The target is a 4'-phosphopantetheinyl transferase domain-containing protein from Liquorilactobacillus, and the sequence used here may be a single domain of it. The site of interest is the face of a helix, together with a nearby strand and adjoining loops. The binder is a 117-residue nanobody.

Target sequence: MPLKVGVDLVTTARVKPLIDNQLAGFLQQFTANEQLEAAHCHDELLYFTERFAAKEAVLKSLNILIKREFFVEIETLNNGFGKPVPHISGSVKEIFTGKKLQQLDLSLSYENGFVIAIAVVN

Starting nanobody: QVQLAESGGGLVQPGGSLRLSCSASGGFGEFYIVGWYRQAPGKQRELVASIRLGDGPSTNYADSVKGRFTISRDNVEKRVYLEMNNLKPEDTAVYYCNAGQGRDLYWGQGTQVTVSS

Predicted starting complex, target first:
């Protein structure tokens, strides 16, 4: 199976007004578990920026038209060692399996207000 | 519609122990994280402890309760527990459990814990 890659680069500065001005609307793109996990973080803005970038990267790796409805179906939570682990559901999962993909992995990095997310599927 | 229910609250002297229980109608099979929160009069609701129920289970605790409180799951009884030891007057609050599924966040009705001489 050939590898497919999606990458997204997002700044915390871009996400901050989305949180400040559209909190309920912006939060609709995150699962309840992501919102609960964010409340435990020292830097909630960074957390949401990372999860937003992760959702974008996963969708780009699938090479499909991105719709707001898909974002809640891509959930990234930290495991017991602090590693971000992606899970997909709903329509995104159906697209994933329909393309005969079997594996999804994700990496996140942050420096000086910039978050990069890389999603790899095969 | 999922309903959460807490039990096990009560009045206890400082240094005492209580065990709170959270149950979900239909069990916890569809949830990844269950949390215990508390709210003292005039204060905001704060996280006390949480447990991840899926692959790679882990627990998390507020600094104020580390070493005194233990969150756990019992798959046989399909309950999530909060064991509270060495209770202090500062722990007096209504305790709530919650769980999330997709966009939905469910809360229980709360159970009162009072730590007083």
């Amino acid at each position: 199976m050939p590898l497919k890659v999606g990458v997204d680069l997002v700044t915390t500065a871009r996400v901050k007004p989305l949180i400040d001005n559209q909190l309920a609307g912006f939060l609709q793109q995150f699962t309840a578990n992501e919102q609960l996990e964010a409340a435990h973080c020292h830097d909630e803005l960074l957390y949401f920026t990372e999860r937003f970038a992760a959702k974008e990267a996963v969708l780009k790796s699938l090479n499909i038209l991105i719709k707001r409805e898909f974002f809640v179906e891509i959930e990234t939570l930290n495991n017991g060692f602090g590693k971000p682990v992606p899970h997909i559901s709903g329509s995104v999962k159906e697209i994933f399996t329909g393309k005969k993909l079997q594996q999804l992995d994700l990496s996140l990095s942050y420096e000086n207000g910039f978050v990069i997310a890389i999603a790899v599927v095969n | 519609q999922v309903q959460l229910a807490e039990s096990g609250g009560g009045l206890v002297q400082p240094g005492g122990s209580l065990r709170l229980s959270c149950s979900a109608s239909g069990g916890f099979g569809e949830f990844y994280i269950v949390g215990w929160y508390r709210q003292a009069p005039g204060k905001q609701r704060e996280l006390v402890a949480s447990i991840r129920l899926g692959d790679g289970p882990s627990t998390n605790y507020a600094d104020s309760v580390k070493g005194r409180f233990t969150i756990s799951r019992d798959n046989v009884e399909k309950r999530v527990y909060l064991e509270m030891n060495n209770l202090k007057p500062e722990d007096t609050a209504v305790y709530y459990c919650n769980a999330g599924q997709g966009r939905d966040l469910y809360w229980g009705q709360g159970t009162q814990v009072t730590v007083s001489s």

Residues are numbered sequentially along each chain, not by an antibody scheme. On the target, the helix includes A32 to H40 and the strand includes L77 to N79. Mutations are always in the binder, and each variant is built on the current lead and compared with it. All structures, gains and losses described here are computed, not measured.

## Variant 1: Y32S

Y32S replaces a large aromatic residue in CDR1 with a small polar one. The tyrosine has no assignable contacts, because the starting design cannot be placed reliably on the target. The variant's predicted affinity is higher, and it becomes the current lead.

S32 hydrogen-bonds to target N33 and E75. A smaller side chain probably lets the loop approach this polar patch more closely.

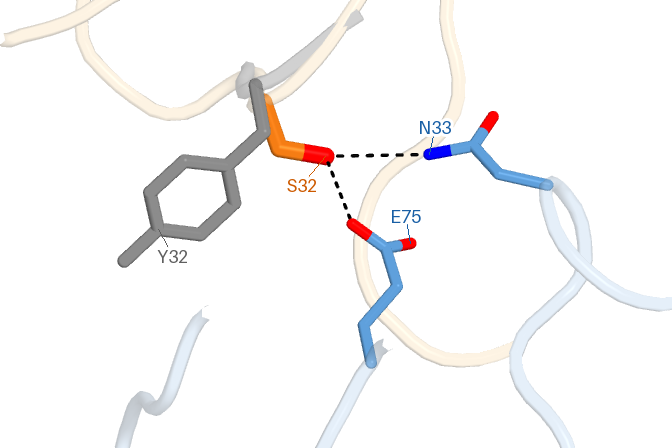
Y32S near target N33 and E75, with the old binder laid onto the new pose, the old side chain in gray, the new one in orange and target residues in blue. Here and below, any dashes link polar atoms that lie close in one sampled model; some don't hold up in repeat predictions, and the text doesn't count them.

## Variant 2: S32H and D104N

S32H replaces the serine bonded to target N33 and E75, while D104N neutralizes a CDR3 residue that grazes target A32. The prediction is for better binding, and both mutations are kept.

H32 retains the bond to target E75 and rests against target H87, although binder I33 loses contact with target N33. N104 remains peripheral. Histidine's combination of a polar group and a flat ring may explain the gain, but neither mutation is tested alone.

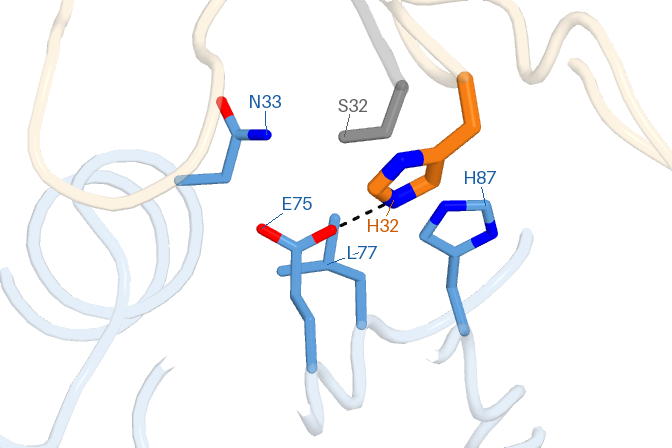
S32H with target N33, E75, L77 and H87.

## Variant 3: L53V

L53V shortens a CDR2 side chain that has no persistent contact with the target. For predicted binding, the mutation is inconsequential, and the lead is unchanged.

V53 also stays clear of the target, which probably explains the tolerance. Binder R103 loses a contact with target Q28 at no evident cost.

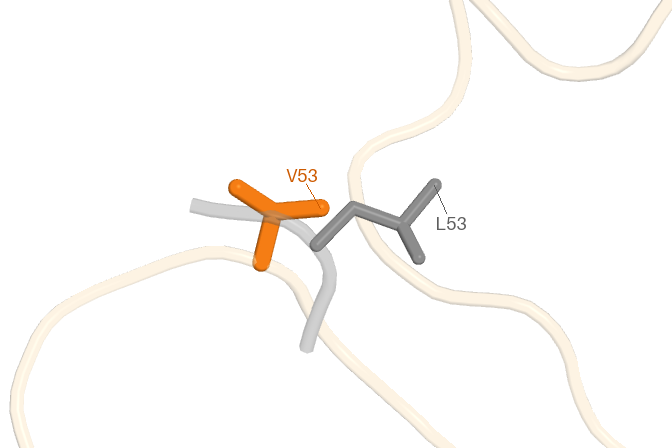
L53V, with no target residue close enough to be drawn.

## Variant 4: I33P

I33P puts proline in place of a CDR1 isoleucine that lies against target L77. Modeling suggests that the binder loses much of its affinity, and the mutation is dropped.

No reliable binding arrangement emerges. Proline offers less hydrophobic reach, removes a backbone NH and restricts the chain, any of which could unsettle this contact.

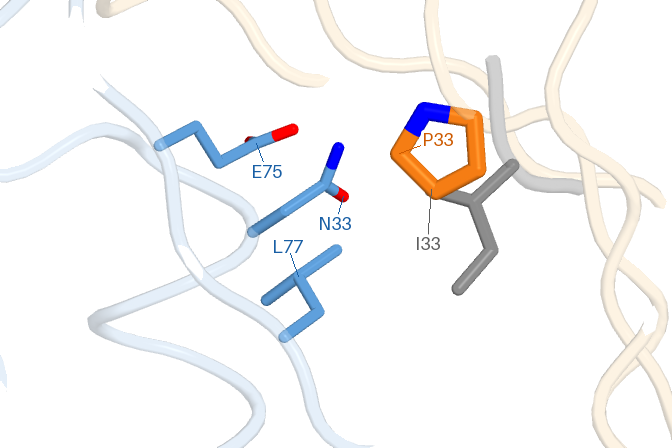
I33P with target N33, E75 and L77.

## Variant 5: G102F and N104S

In CDR3, G102F adds a ring to a glycine whose backbone hydrogen-bonds to the backbone of target A32, and N104S shortens a residue at the fringe of that same alanine. The variant shows greatly reduced predicted binding and is discarded.

Its position on the target is uncertain. A backbone-to-backbone bond requires close approach, so the phenylalanine may not fit, though the serine could also contribute.

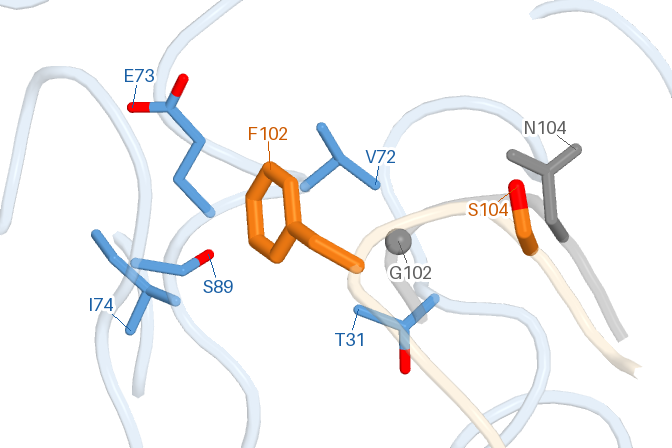
G102F and N104S laid onto the earlier design's pose, with target T31, V72, E73, I74 and S89.

## Variant 6: G102Q

G102Q changes only the glycine bonded to target A32, this time to a flexible polar residue. Predicted affinity is far lower than the lead's, so glycine stays.

Again the complex is poorly defined. With an aromatic and a polar replacement faring alike, the likely requirement is glycine's small size or backbone freedom.

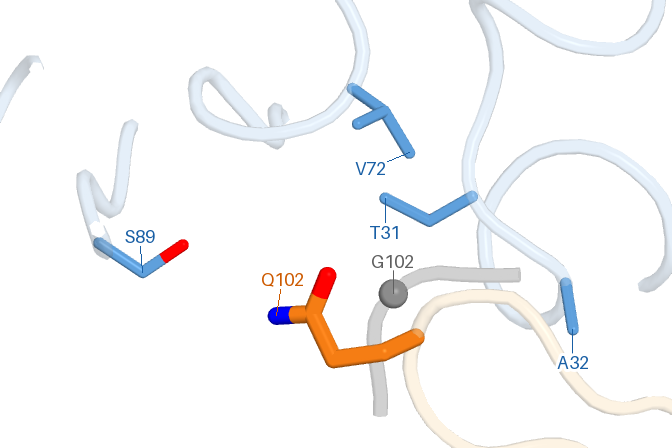
G102Q with target T31, A32, V72 and S89.

## Variant 7: I33K

I33K replaces the isoleucine touching target L77 with a long, positively charged residue. The computed verdict is much worse binding, and the variant is set aside.

The binder no longer settles in a dependable position, even though acidic target E37 is nearby. Taken with the proline result, this suggests that isoleucine's branched hydrophobic shape matters here.

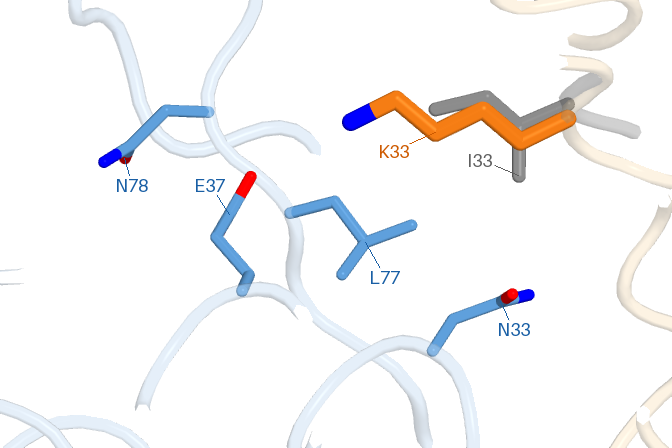
I33K laid onto the earlier design's pose, with target N33, E37, L77 and N78.

## Variant 8: L53V and P57S

L53V is now paired with P57S, changing two CDR2 residues that have no lasting target contact. The pair is predicted to harm binding and is not kept.

Neither new residue engages the target, yet the binder shifts and its Y37 loses contact with target L36. Since L53V alone is neutral on this lead, suspicion falls on the loss of proline, which may brace the loop.

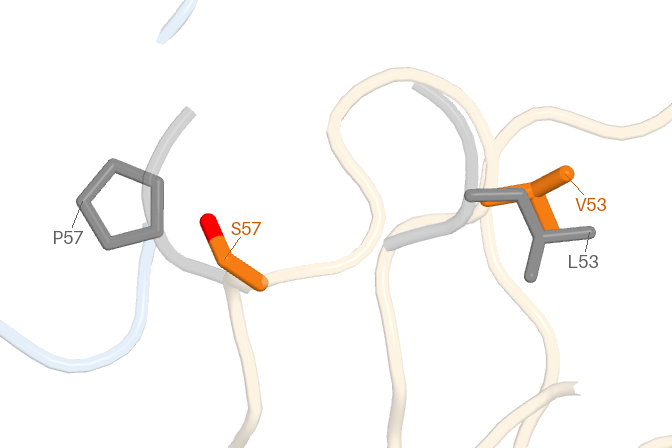
P57S and L53V, with the old binder laid onto the new pose and no target residue close enough to be drawn.

## Variant 9: L105F

L105F enlarges a CDR3 residue that rests on target A32 and L36. In the model, the binder gains affinity, and this variant becomes the current lead.

F105 keeps those contacts and extends to target Q35, its broad ring apparently covering the helix better. The binder also repositions. Its H32 leaves target E75 and H87, hydrogen-bonds to target E37 and lies against E37 and L77, while its I33 leaves target L77. The gain may therefore reflect both local packing and a better overall seating.

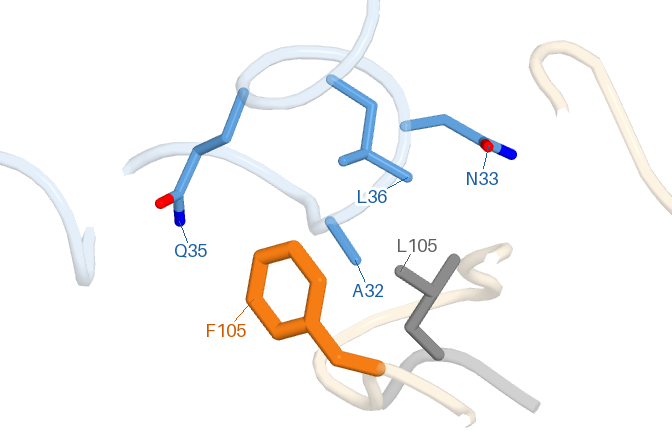
L105F with target A32, N33, Q35 and L36.

## Variant 10: P57S

P57S alone removes the CDR2 proline, which has no sustained contact with the target. The variant shows sharply reduced binding in the prediction, and proline is retained.

S57 makes no stable contact either, so the contacts do not explain the loss. A role for proline in holding the loop's shape would fit both variants carrying this mutation.

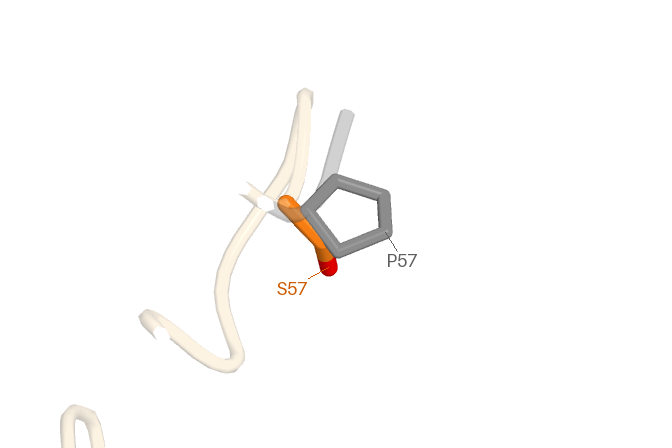
P57S, with the old binder laid onto the new pose and no target residue close enough to be drawn.

## Variant 11: L53V and N104D

L53V alters the CDR2 leucine that stays off the target, and N104D restores the original aspartate at the edge of target A32. Predicted affinity is higher, and both mutations pass into the current lead.

V53 remains out of contact, D104 only brushes target A32, and binder R52 stops leaning on target H40. These contacts offer no explanation for the gain. L53V is neutral on an earlier lead, but neither mutation is isolated on this one.

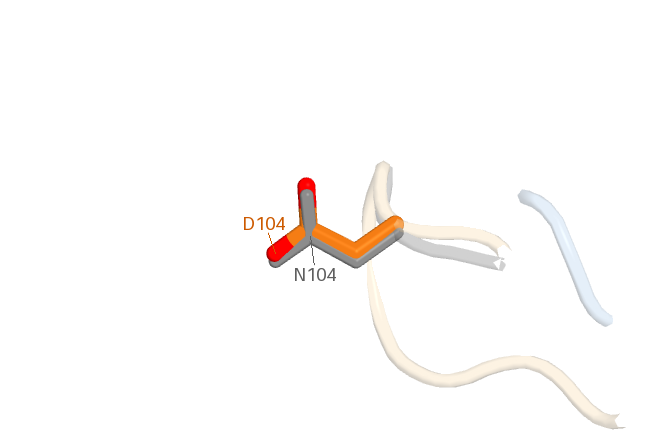
N104D, with no target residue close enough to be drawn.

## Variant 12: I33L and G56L

I33L reshapes the isoleucine, which now sits against target L36, E37 and H40, and G56L adds bulk to a CDR2 glycine skimming target G80. The prediction is much worse, and both mutations are dropped.

No well-defined complex results. Leucine may fit the helix less well than isoleucine, or the CDR2 turn may need glycine; this pair cannot separate the two.

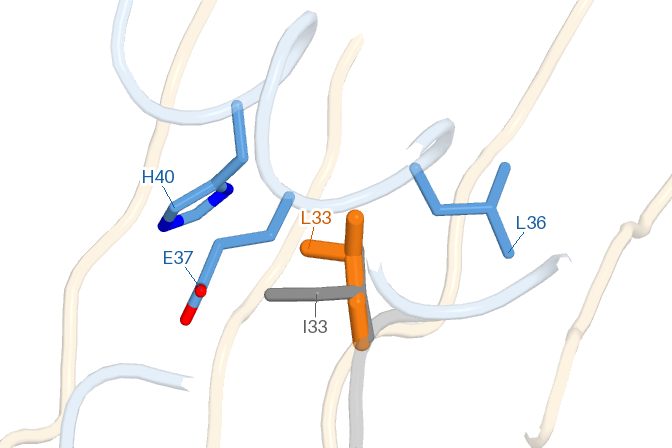
I33L laid onto the earlier design's pose, with target L36, E37 and H40.

## Variant 13: I51F and R103Q

I51F enlarges a CDR2 residue in slight contact with target H40, while R103Q removes the charge from a CDR3 arginine lying against target V72. Together they are very harmful to predicted binding, and the lead stands.

F51 still only grazes target H40, but the binder moves. Q103 meets target N78, N79 and V85 and hydrogen-bonds to H87, while binder H32 loses its hold on target N33 and E37. The new contacts apparently fail to compensate, and either mutation could cause the displacement.

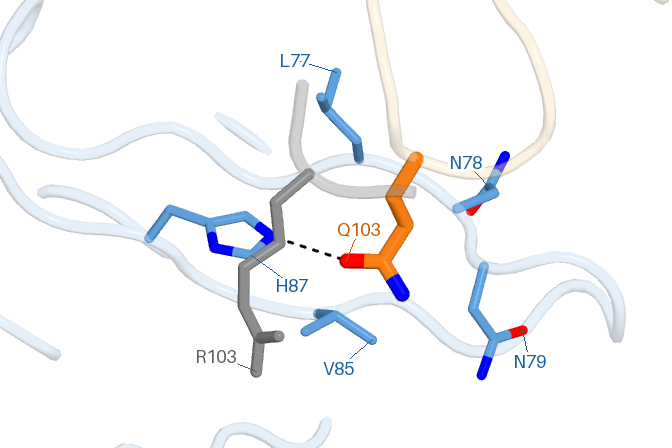
R103Q with target L77, N78, N79, V85 and H87, with the old binder laid onto the new pose.

## Variant 14: D55W

D55W substitutes tryptophan for a CDR2 aspartate that lightly touches target G80. Modeling suggests a large loss of affinity, so aspartate stays.

The variant cannot be positioned with confidence. The large ring may crowd the target's loop, or the binder's turn may depend on a small acidic residue.

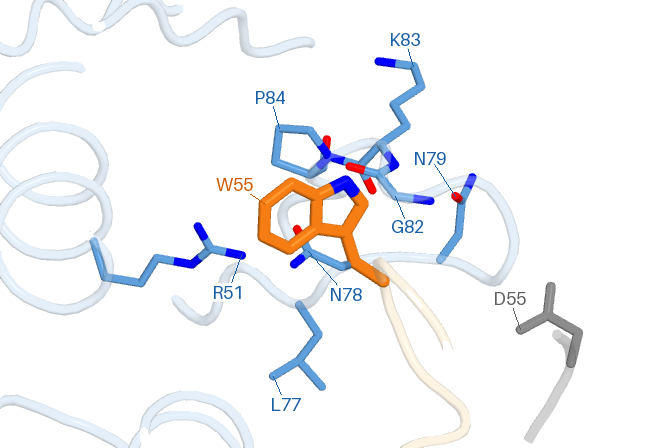
D55W laid onto the earlier design's pose, with target R51, L77, N78, N79, G82, K83 and P84.

## Variant 15: S50T and D104L

S50T adds a methyl group to a CDR2 serine hydrogen-bonded to target H40, and D104L makes the residue bordering target A32 hydrophobic. The variant shows reduced predicted binding and is not carried forward.

T50 keeps the bond and adds packing against target H40, and binder N60 gains a hydrogen bond to that histidine's backbone. L104 remains marginal. The added contacts do not explain the decline; an exposed leucine or a tighter fit at position 50 might.

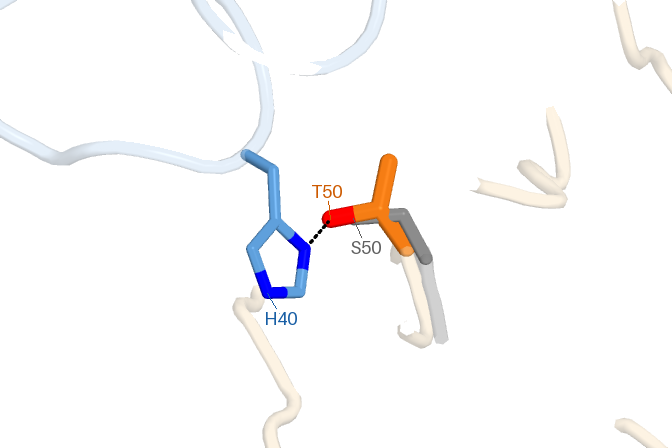
S50T with target H40.

## Variant 16: G100N

G100N gives a side chain to a CDR3 glycine that passes lightly over target A32, N33 and L36. Predicted affinity is far lower, and the lead is unchanged.

The model finds no convincing placement. The glycine's slight contacts probably mark a spot where the helix leaves little room for a side chain.

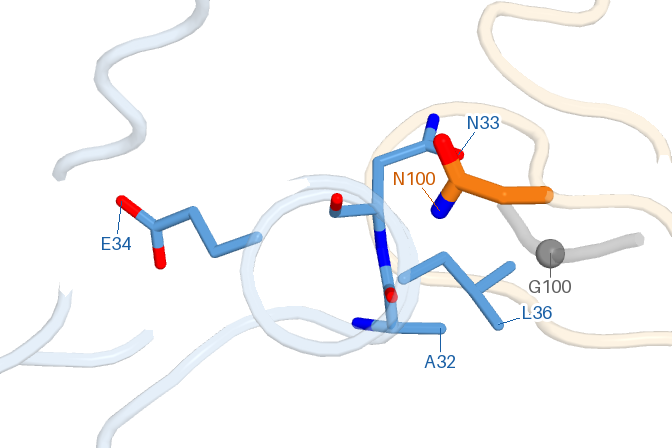
G100N laid onto the earlier design's pose, with target A32, N33, E34 and L36.

## Variant 17: G56S and F105L

G56S changes the glycine beside target G80, and F105L returns leucine to the position covering target A32, Q35 and L36. The computed result is much worse binding, and neither mutation is kept.

L105 does not reach target Q35, and S56 grazes target V85. The binder shifts: its H32 leaves target N33 and E37 for E75 and H87, and its I33 returns to target L77. This largely reverses the rearrangement seen with L105F, suggesting that the ring sets the orientation, although G56S may share in the loss.

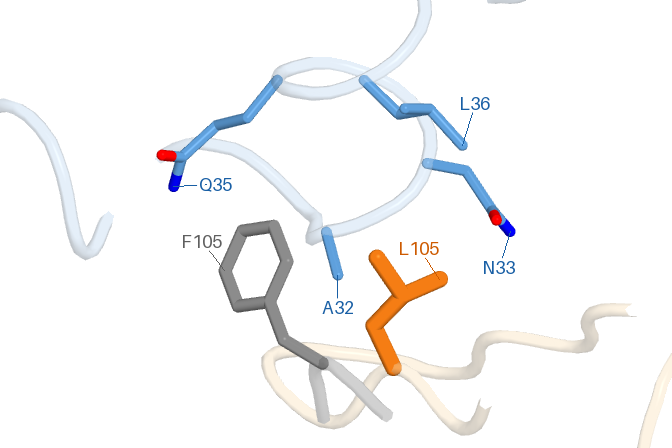
F105L with target A32, N33, Q35 and L36.

## Variant 18: R52E and D55R

R52E and D55R reverse two CDR2 charges. R52 forms a salt bridge with target E37 and a hydrogen bond to the backbone of target N78, while D55 just reaches target G80. The pair is predicted to be severely harmful to binding and is discarded.

No trustworthy arrangement remains. Glutamate at 52 would likely repel target E37 and cannot donate the bond to N78, but the effect of D55R is not separated from this.

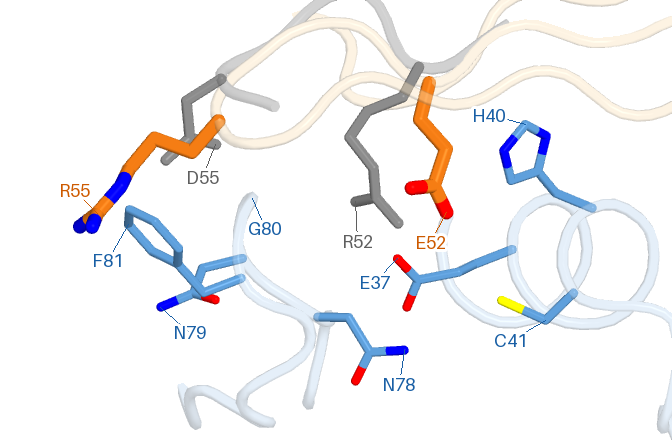
R52E and D55R laid onto the earlier design's pose, with target E37, H40, C41, N78, N79, G80 and F81.

## The resulting design

The best design is variant 11, which differs from the start by Y32H, L53V and L105F. It is predicted to bind far better than the starting nanobody, with a confidently modeled interface.

Final sequence: QVQLAESGGGLVQPGGSLRLSCSASGGFGEFHIVGWYRQAPGKQRELVASIRVGDGPSTNYADSVKGRFTISRDNVEKRVYLEMNNLKPEDTAVYYCNAGQGRDFYWGQGTQVTVSS

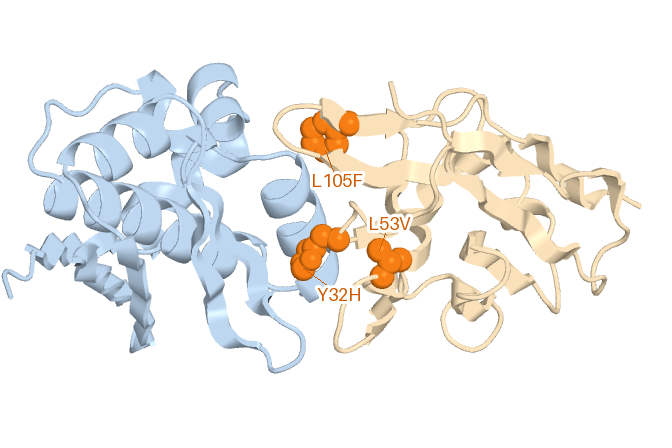
The whole final complex, with the target in pale blue, the binder in pale orange and side chains that differ from the start as orange spheres.

## What this target wants from a binder

The predictions favor a binder that covers the target helix from A32 to H40. In CDR3, that means an aromatic ring at 105 over target A32, Q35 and L36, with glycine at 100 and 102 allowing close approach and a backbone bond from G102 to target A32. Binder R103 adds contact with target V72.

In CDR1, the favored residues are a histidine at 32, which bonds to target E37 and lies against N33 and L77, and a branched hydrophobic isoleucine at 33 against target L36, E37 and H40. In CDR2, a positive R52 pairs with target E37 and reaches the N78 backbone, while the small hydroxyl residues S50 and S58 bond to target H40. Framework residues L47 and N60 rest against target A39 and H40, respectively.

The predictions argue against side chains at binder positions 100 and 102, proline or lysine at 33, tryptophan at 55 and serine in place of P57. Replacing G56 or reversing the charge of R52 also looks risky, though the evidence comes only from paired mutations. Residues that make little or no contact can still matter greatly here, and added contacts do not guarantee better predicted binding.